Designing a nanobody against the PhiH1 repressor-like protein

The target is the PhiH1 repressor-like protein from Halobacteria, possibly one domain of it: MRLSGDFMVICDERILEYLSENETGTPKQMEDSGLVRFSRSYITQRAKVLLNHGMLRHLGNGVYTLSEEGQQYLDGELDAATLEPKEE

The starting nanobody, numbered sequentially rather than by an antibody scheme: EVQLVESGGGVVQPGGSLRLSCAASGFTLSDYYMYWYRQAAGIERELIAAILTDGGTWYVDSVKGRFTISRDNSENTMYLQMNSLRAEDTGLYYCARYDGADDDSSDYDNGSMSWGQGTLVTVSS

A model of the two together, with the target as the first chain:
Amino acid sequence: MRLSGDFMVICDERILEYLSENETGTPKQMEDSGLVRFSRSYITQRAKVLLNHGMLRHLGNGVYTLSEEGQQYLDGELDAATLEPKEE
Amino acid sequence: EVQLVESGGGVVQPGGSLRLSCAASGFTLSDYYMYWYRQAAGIERELIAAILTDGGTWYVDSVKGRFTISRDNSENTMYLQMNSLRAEDTGLYYCARYDGADDDSSDYDNGSMSWGQGTLVTVSS
């Protein structure tokens, strides 16, 4: 059972699921796949939110992958409410 | 002028090891995100390993525990140590540099990449 945080929205779930299935992805790839059914710009915004909460890693060139915490969230092993965003 | 030159490919038996080198010139290697890609026949080029400016690494699941990316800043050279090689590891291996800035603004249709010419690895019994 996934334990979401207050910061999370449905697009976040789709991004995390995409990366679990595909290992890496860019917002363009996610949009083009038809699996994350939001605009590329919105996917970008949400990927940054997930990155700032430690659920993604950014590999450069717009490429994201799951962090350990992101995978643990999908597996029901992490309460995302405990995650805090990075300071600016 | 940015140049990336791969070396170290060859023919090896299953279970064997190779170390690939990527000699960089025209830039300081540790200032950029650096990558290894591979391309097997009939397959699109695949990202297999990354080393970030802070030294953090990432690996695709199919090579985790067998391959190690590293760099030697004094020689401006990146390496890929490949152990426990399998037939499916056969392919042309490229090093690559992300040409753009290391920030979130480069998160769609990708900035430019600089590529080496590739070095061939053949795993054959």
């Amino acid at each position: 059972m996934r334990l979401s945080g207050d910061f999370m929205v449905i697009c976040d779930e789709r991004i995390l699921e995409y990366l679990s299935e595909n290992e890496t992805g860019t917002p363009k790839q996610m949009e083009d796949s038809g699996l994350v059914r939001f605009s590329r710009s919105y996917i970008t915004q949400r990927a940054k939110v997930l990155l700032n909460h430690g659920m993604l890693r950014h590999l450069g060139n717009g490429v994201y992958t799951l962090s350990e915490e992101g995978q643990q969230y999908l597996d029901g092993e992490l309460d995302a409410a405990t995650l805090e965003p990075k300071e600016e | 002028e940015v140049q990336l030159v791969e070396s170290g490919g060859g023919v090896v038996q299953p279970g064997g090891s190779l170390r690939l080198s990527c000699a960089a010139s025209g830039f300081t290697l540790s200032d950029y995100y650096m990558y290894w890609y591979r391309q097997a026949a009939g397959i699109e080029r695949e990202l297999i390993a990354a080393i970030l400016t802070d030294g953090g690494t990432w690996y695709v699941d199919s090579v985790k525990g067998r391959f190690t990316i590293s760099r030697d800043n004094s020689e401006n050279t990146m390496y890929l140590q490949m152990n426990s090689l399998r037939a499916e590891d056969t392919g042309l291996y490229y090093c690559a540099r992300y040409d753009g800035a290391d920030d979130d603004s480069s998160d769609y249709d990708n900035g430019s990449m600089s590529w080496g010419q590739g070095t061939l690895v053949t795993v054959s019994s």

All structures and changes in binding described here are computational predictions, not measurements.

Round 1. What happens when the starting nanobody, our first template, receives p.Thr57Asp in CDR2 and p.Asn110Ser in CDR3?

Prediction: It ranks about the same, and the template stays. Binder position 57 hydrogen-bonds to target Arg57 through its backbone, which Asp can do just as Thr does. Position 110 loses a faint contact with target Asn61, and neighbouring Gly111 loses its backbone hydrogen bond to that residue.

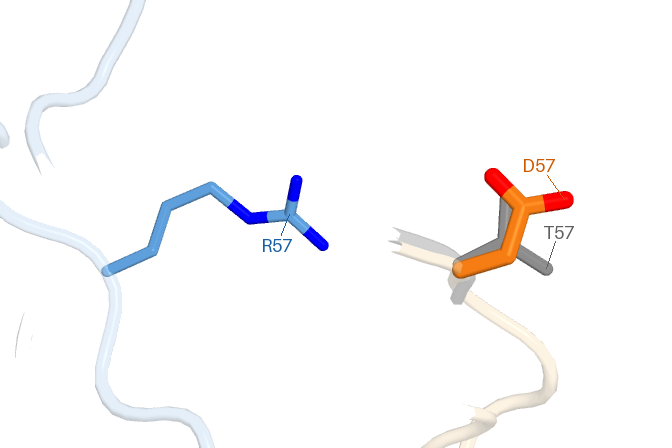
The p.Thr57Asp substitution beside target Arg57, with the old side chain gray, the new one orange and target residues blue. Throughout, dashed lines are the polar contacts of just the one model drawn; a bond that most other predictions lack is treated as absent in the text.

Round 2. How does the template respond to p.Tyr98Trp and p.Tyr108Ile, both in CDR3?

Prediction: Predicted affinity rises, and this becomes the template. Tyr98 lay against target Asn61, while the larger Trp also reaches His58 and Gly60. Tyr108 only grazed target Asn61, whereas Ile rests against Gly62 and Tyr64 and makes a backbone-to-backbone hydrogen bond with Gly62. Either substitution could help by burying more surface.

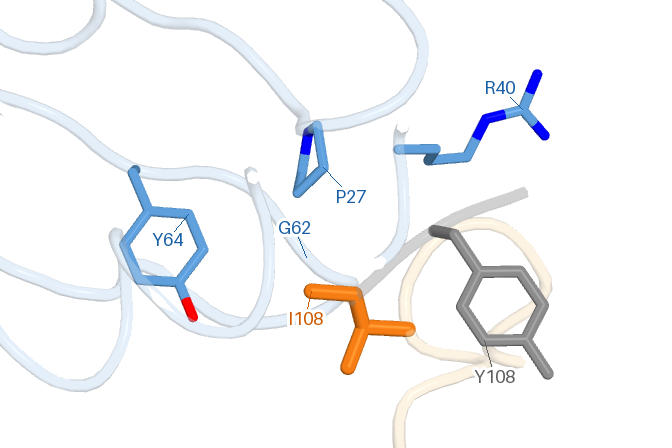
The p.Tyr108Ile substitution with target Pro27, Arg40, Gly62 and Tyr64.

Round 3. What follows from p.Tyr35Leu in CDR1 with p.Trp58Arg in CDR2?

Prediction: The variant ranks worse and is set aside. Leu35 touches target Leu59 but lacks the hydroxyl that bonded to its backbone. Arg58 keeps Trp's contact with target Thr24 but leaves Leu59, hydrogen-bonding to Thr65 and the Leu66 backbone. The nanobody shifts, gaining framework contacts while its Thr57 and Asp61 lose backbone hydrogen bonds, apparently a poor exchange.

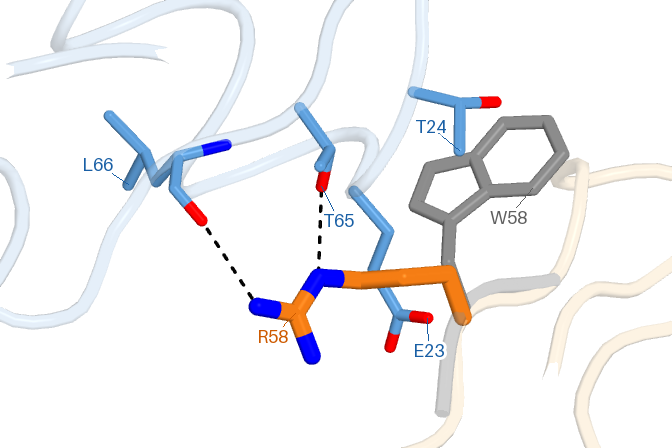
The p.Trp58Arg substitution with target Glu23, Thr24, Thr65 and Leu66, the old binder overlaid on the new pose.

Round 4. What is the effect of adding acidic side chains to CDR3 through p.Ile108Asp and p.Gly111Asp?

Prediction: Predicted affinity is about level, so the template stands. Asp108 only brushes target Gly62, giving up Ile's backbone bond there and its contact with target Tyr64. Asp111 lacks Gly's hydrogen bond to target Asn61. The contacts do not explain why these losses cost so little.

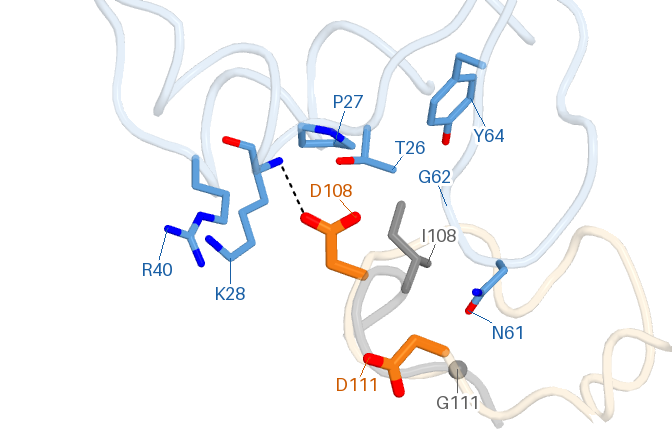
The p.Ile108Asp and p.Gly111Asp substitutions with target residues including Lys28, Arg40, Asn61, Gly62 and Tyr64.

Round 5. How does a variant carrying p.Trp58Leu and p.Trp98Ser fare?

Prediction: Predicted affinity falls sharply, and neither is kept. In the template, Trp58 covers target Thr24 and Leu59, and binder Trp98 covers target His58, Gly60 and Asn61. The variant cannot be placed reliably, so its contacts are unknown. Removing both broad rings plausibly leaves too little surface to hold the target.

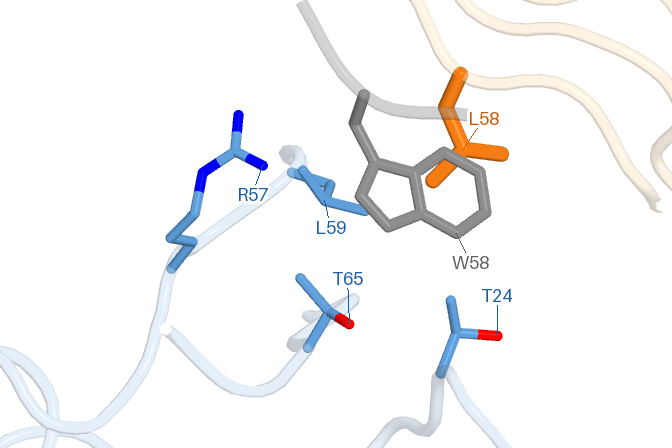
The p.Trp58Leu substitution with target Thr24, Arg57, Leu59 and Thr65.

Round 6. What do the amide side chains of p.Leu52Asn in CDR2 and p.Trp98Gln bring?

Prediction: This design is predicted to bind far worse and is dropped. No dependable binding arrangement emerges. Leu52 only skims target Arg57, His58 and Leu59 in the template, so losing the closely fitted binder Trp98 is the likelier cause, though the pair does not separate them.

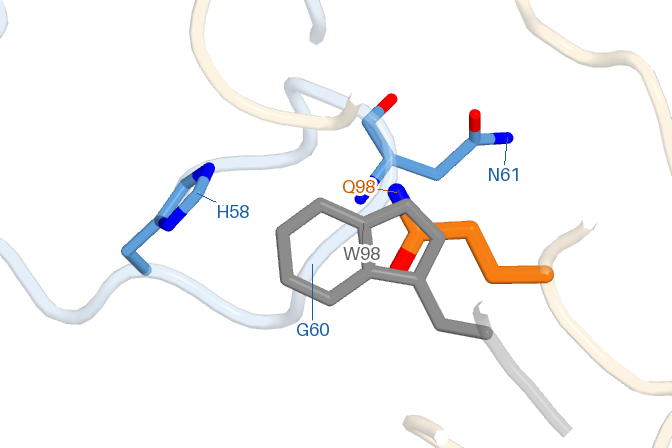
The p.Trp98Gln substitution with target His58, Gly60 and Asn61.

Round 7. What if p.Trp98Tyr is combined with p.Ser105Leu in CDR3?

Prediction: Predicted affinity is much lower, and the template stays. Tyr98 holds target Gly60 and Asn61 but misses His58. Ser105 scarcely met target Lys48, while Leu bonds to it through the binder backbone and lies against target Lys48, Leu51 and His58. These gains do not rescue the design, suggesting that Trp's reach matters more.

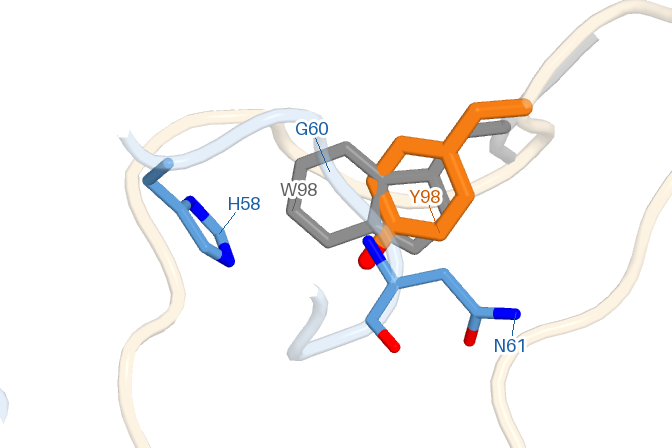
The p.Trp98Tyr substitution with target His58, Gly60 and Asn61.

Round 8. How does CDR1 take p.Tyr33Trp and p.Tyr35Gly?

Prediction: The pair ranks far worse and is discarded. Template Tyr33 sits against target Leu59 and Gly60, and template Tyr35 bonds to the target's Leu59 backbone. The variant's placement is uncertain. Gly cannot supply that side-chain bond and Trp may crowd its neighbours, so either could be responsible.

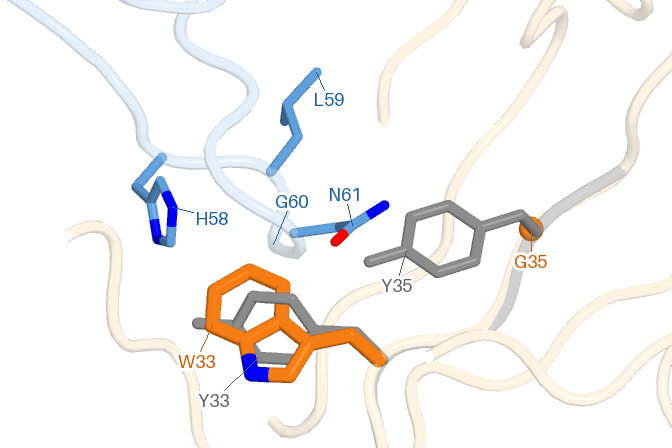
The p.Tyr33Trp and p.Tyr35Gly substitutions with target His58 through Asn61, the variant overlaid on the earlier pose.

Round 9. What comes of p.Ser105Glu and p.Ser106Leu in CDR3?

Prediction: Predicted affinity is essentially unchanged, and the template is retained. Both serines lightly touch target Lys48, and neither replacement makes a lasting contact. Glu could in principle pair with Lys, but a nearby opposite charge does not guarantee a salt bridge.

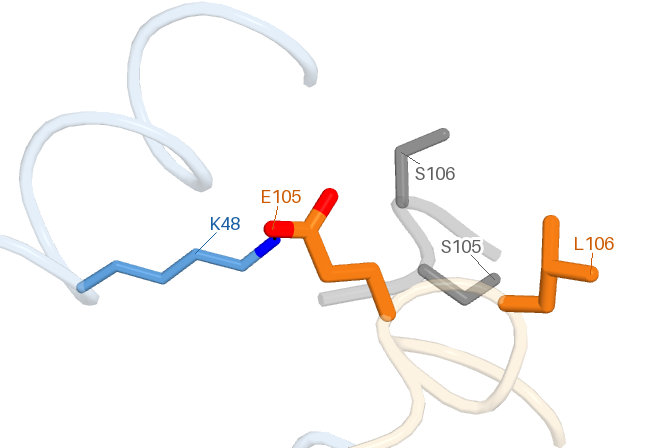
The p.Ser105Glu and p.Ser106Leu substitutions with target Lys48, the old binder overlaid on the new pose.

Round 10. Where do p.Ile108Tyr and p.Gly111Asp leave the design?

Prediction: It is predicted to bind better and becomes the template. Tyr108 keeps Ile's backbone bond to target Gly62 and contact with Tyr64, and its ring extends to target Lys48 and His58. Asp111 again gives up the bond to target Asn61. This variant differs from that of round 4 only at position 108, so Tyr is favored over Asp there. The same Tyr hardly engaged the target in the starting design, suggesting that its fit depends on the rest of the loop.

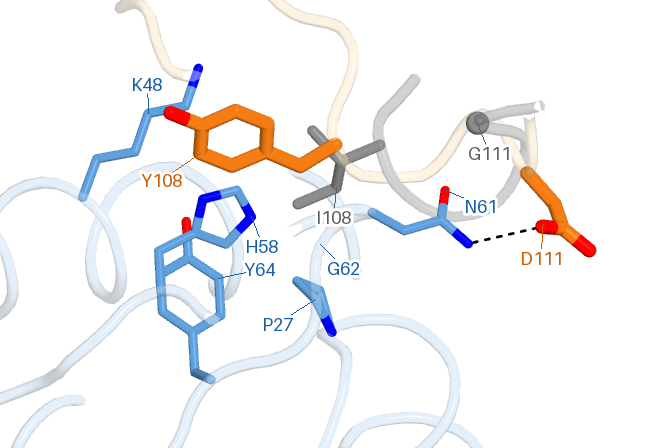
The p.Ile108Tyr and p.Gly111Asp substitutions with target Pro27, Lys48, His58, Asn61, Gly62 and Tyr64.

Round 11. What results from p.Tyr33Phe together with p.Tyr108Ala?

Prediction: Predicted affinity decreases, so both tyrosines stay. Phe33 preserves the contacts with target Leu59 and Gly60 without a hydroxyl. Ala108 loses target Lys48, His58 and Tyr64, along with the backbone bond to Gly62, making it the more probable cause.

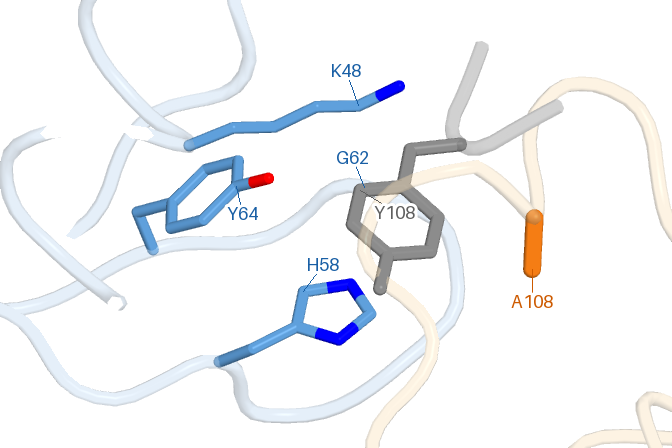
The p.Tyr108Ala substitution with target Lys48, His58, Gly62 and Tyr64.

Round 12. How does p.Trp98Tyr perform alongside p.Ser112Gly in CDR3?

Prediction: The variant ranks far worse and is not carried forward. Tyr98 again reaches target Gly60 and Asn61 but not His58. Binder position 112 loses only a marginal contact with target Asn61, although Gly might also loosen the loop. The parallel with round 7 strengthens the inference that Trp's larger ring matters.

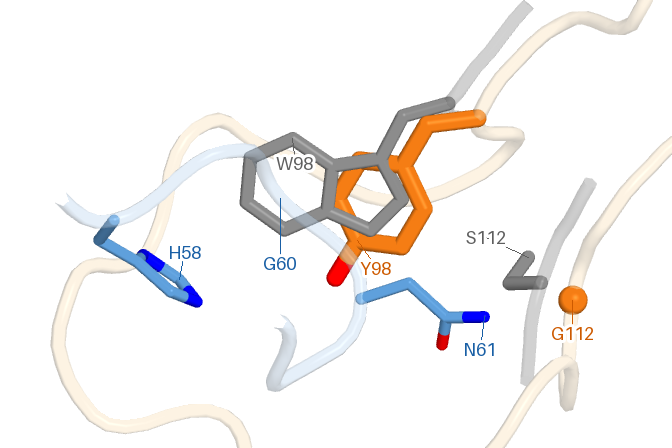
The p.Trp98Tyr and p.Ser112Gly substitutions with target His58, Gly60 and Asn61.

Round 13. What happens with the branched side chains of p.Trp98Leu and p.Tyr108Thr?

Prediction: Predicted affinity falls steeply, leaving the template in place. Leu98 retains target Gly60 and Asn61, while binder Thr108 trades Tyr's contacts for target Thr26. Neither position now lies against target His58, which both rings had covered, probably because the smaller side chains cannot span this patch.

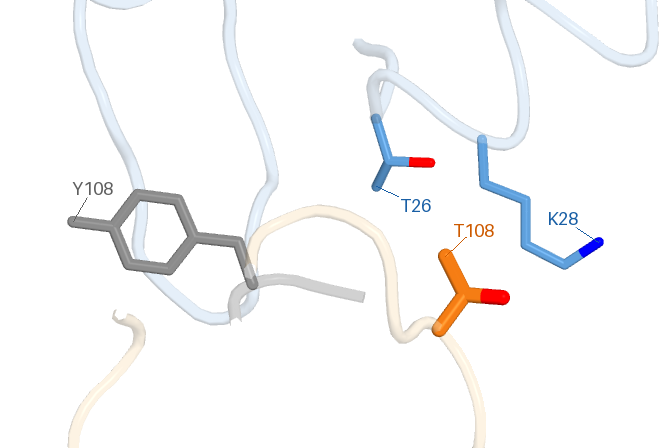
The p.Tyr108Thr substitution with target Thr26 and Lys28, the old binder overlaid on the new pose.

Round 14. How do p.Thr57Ala in CDR2 and p.Asp109Leu in CDR3 affect the design?

Prediction: It is predicted to bind worse, and both are rejected. Unlike Asp in round 1, Ala57 loses the backbone hydrogen bond to target Arg57. Binder position 109 moves from glancing contacts with target Pro27 and Arg40 to equally slight ones with Thr44, Asn61 and Gly62. The lost bond may matter, as may removing a negative charge near target Arg40.

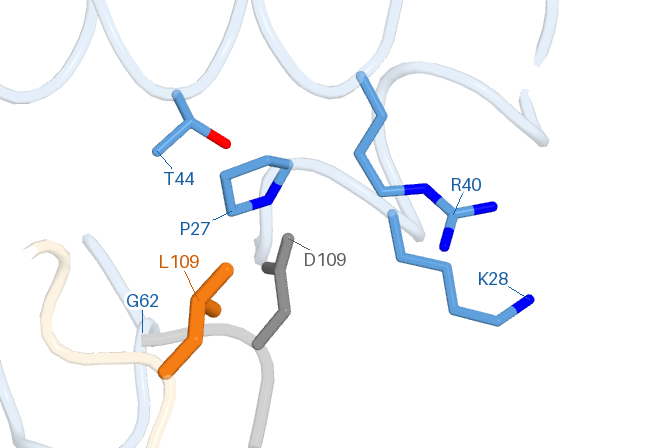
The p.Asp109Leu substitution with target Pro27, Lys28, Arg40, Thr44 and Gly62.

Round 15. What is expected of p.Trp58Glu with the CDR3 substitution p.Asp104Glu?

Prediction: Predicted affinity is far lower, and the template holds. The variant finds no trustworthy position on the target. Binder Asp104 only grazes target Lys48, and Glu preserves its charge. Suspicion therefore falls on binder position 58, where a carboxylate replaces the ring covering target Thr24 and nonpolar Leu59.

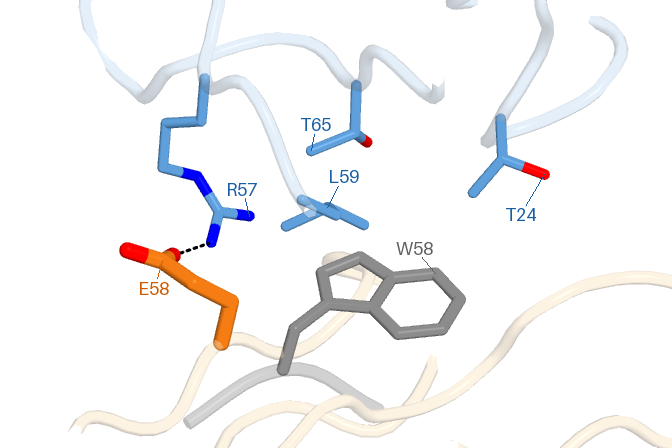
The p.Trp58Glu substitution with target Thr24, Arg57, Leu59 and Thr65.

Round 16. How does the combination of p.Tyr108Ser and p.Asp111Gln compare with the template?

Prediction: It ranks worse and is left behind. Ser108 loses Tyr's contacts and backbone bond, merely brushing target Arg40. Binder position 111 stays at the fringe of target Asn61. A new hydrogen bond from binder Trp58 to target Thr65 apparently cannot compensate, and the missing ring is again the likelier explanation.

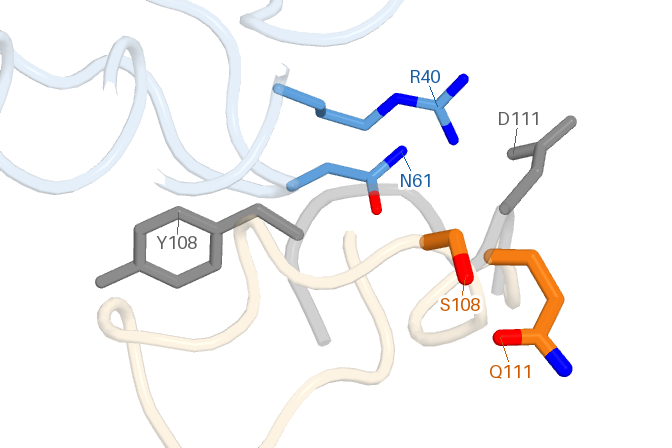
The p.Tyr108Ser and p.Asp111Gln substitutions with target Arg40 and Asn61, the old binder overlaid on the new pose.

Round 17. What does redistributing bulk through p.Tyr35Val and p.Leu52Trp do?

Prediction: Predicted affinity decreases greatly, and neither is adopted. Trp52 engages more than Leu did, lying against target Arg57 and Leu59 and bonding to the His58 backbone. However, binder Val35 loses the bond to target Leu59 and most of that contact, and binder Thr57 loses its bond to target Arg57. The established bonds may be worth more than the added surface.

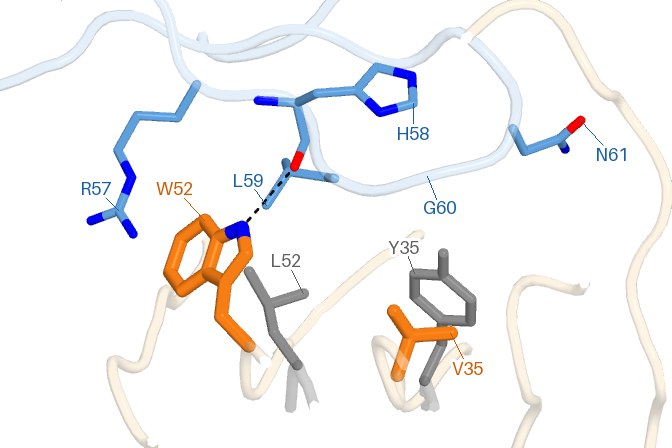
The p.Tyr35Val and p.Leu52Trp substitutions with target Arg57 through Asn61.

Round 18. What is the outcome of p.Asp109Phe and p.Asp111Asn?

Prediction: Predicted affinity is lower, so both aspartates remain. Phe109 only skims target Arg40 and Thr44, much as Asp skimmed Pro27 and Arg40, and binder position 111 still hardly meets target Asn61. These contacts do not explain the result. Weaker attraction to basic target residues such as Arg40 is one possibility.

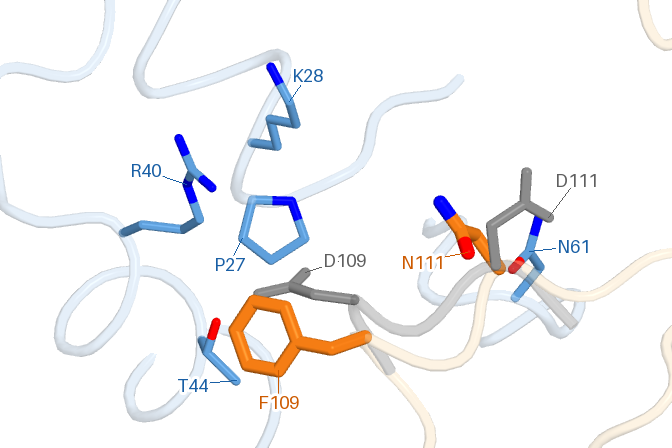
The p.Asp109Phe and p.Asp111Asn substitutions with target Pro27, Lys28, Arg40, Thr44 and Asn61.

The best design overall is the template from round 10: EVQLVESGGGVVQPGGSLRLSCAASGFTLSDYYMYWYRQAAGIERELIAAILTDGGTWYVDSVKGRFTISRDNSENTMYLQMNSLRAEDTGLYYCARWDGADDDSSDYDNDSMSWGQGTLVTVSS

It differs from the start by p.Tyr98Trp and p.Gly111Asp, since position 108 returns to Tyr. It ranks far better than the starting nanobody, and its interface is predicted with moderate confidence.

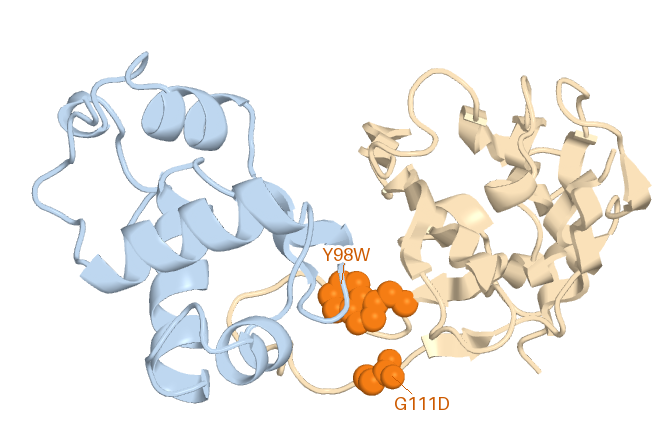
The whole final complex, with the target pale blue, the binder pale orange and side chains that differ from the start as orange spheres.

The predictions favor a binder that surrounds the target's strand and turn from Arg57 to Tyr64 with aromatic rings and hydrogen bonds involving backbone atoms. In CDR3, they favor Trp98 across target His58, Gly60 and Asn61, and binder Tyr108 against target Lys48, His58 and Tyr64, with a backbone bond to Gly62. Around target Leu59, they favor a binder ring at position 33, Tyr35 with its hydrogen-bonding hydroxyl, and Trp58. Binder Thr57, Asp61 and Met113 add support at target Arg57, Glu23 and Asn61, respectively.

Because the substitutions come in pairs, most single-position preferences remain inferences. With that caution, the predictions argue against shrinking binder positions 35, 58, 98 or 108, putting a charge at 58 and, more tentatively, removing the acids at 109 and 111. New contacts from binder positions 52 or 105 are not predicted to make up for weakening the aromatic core.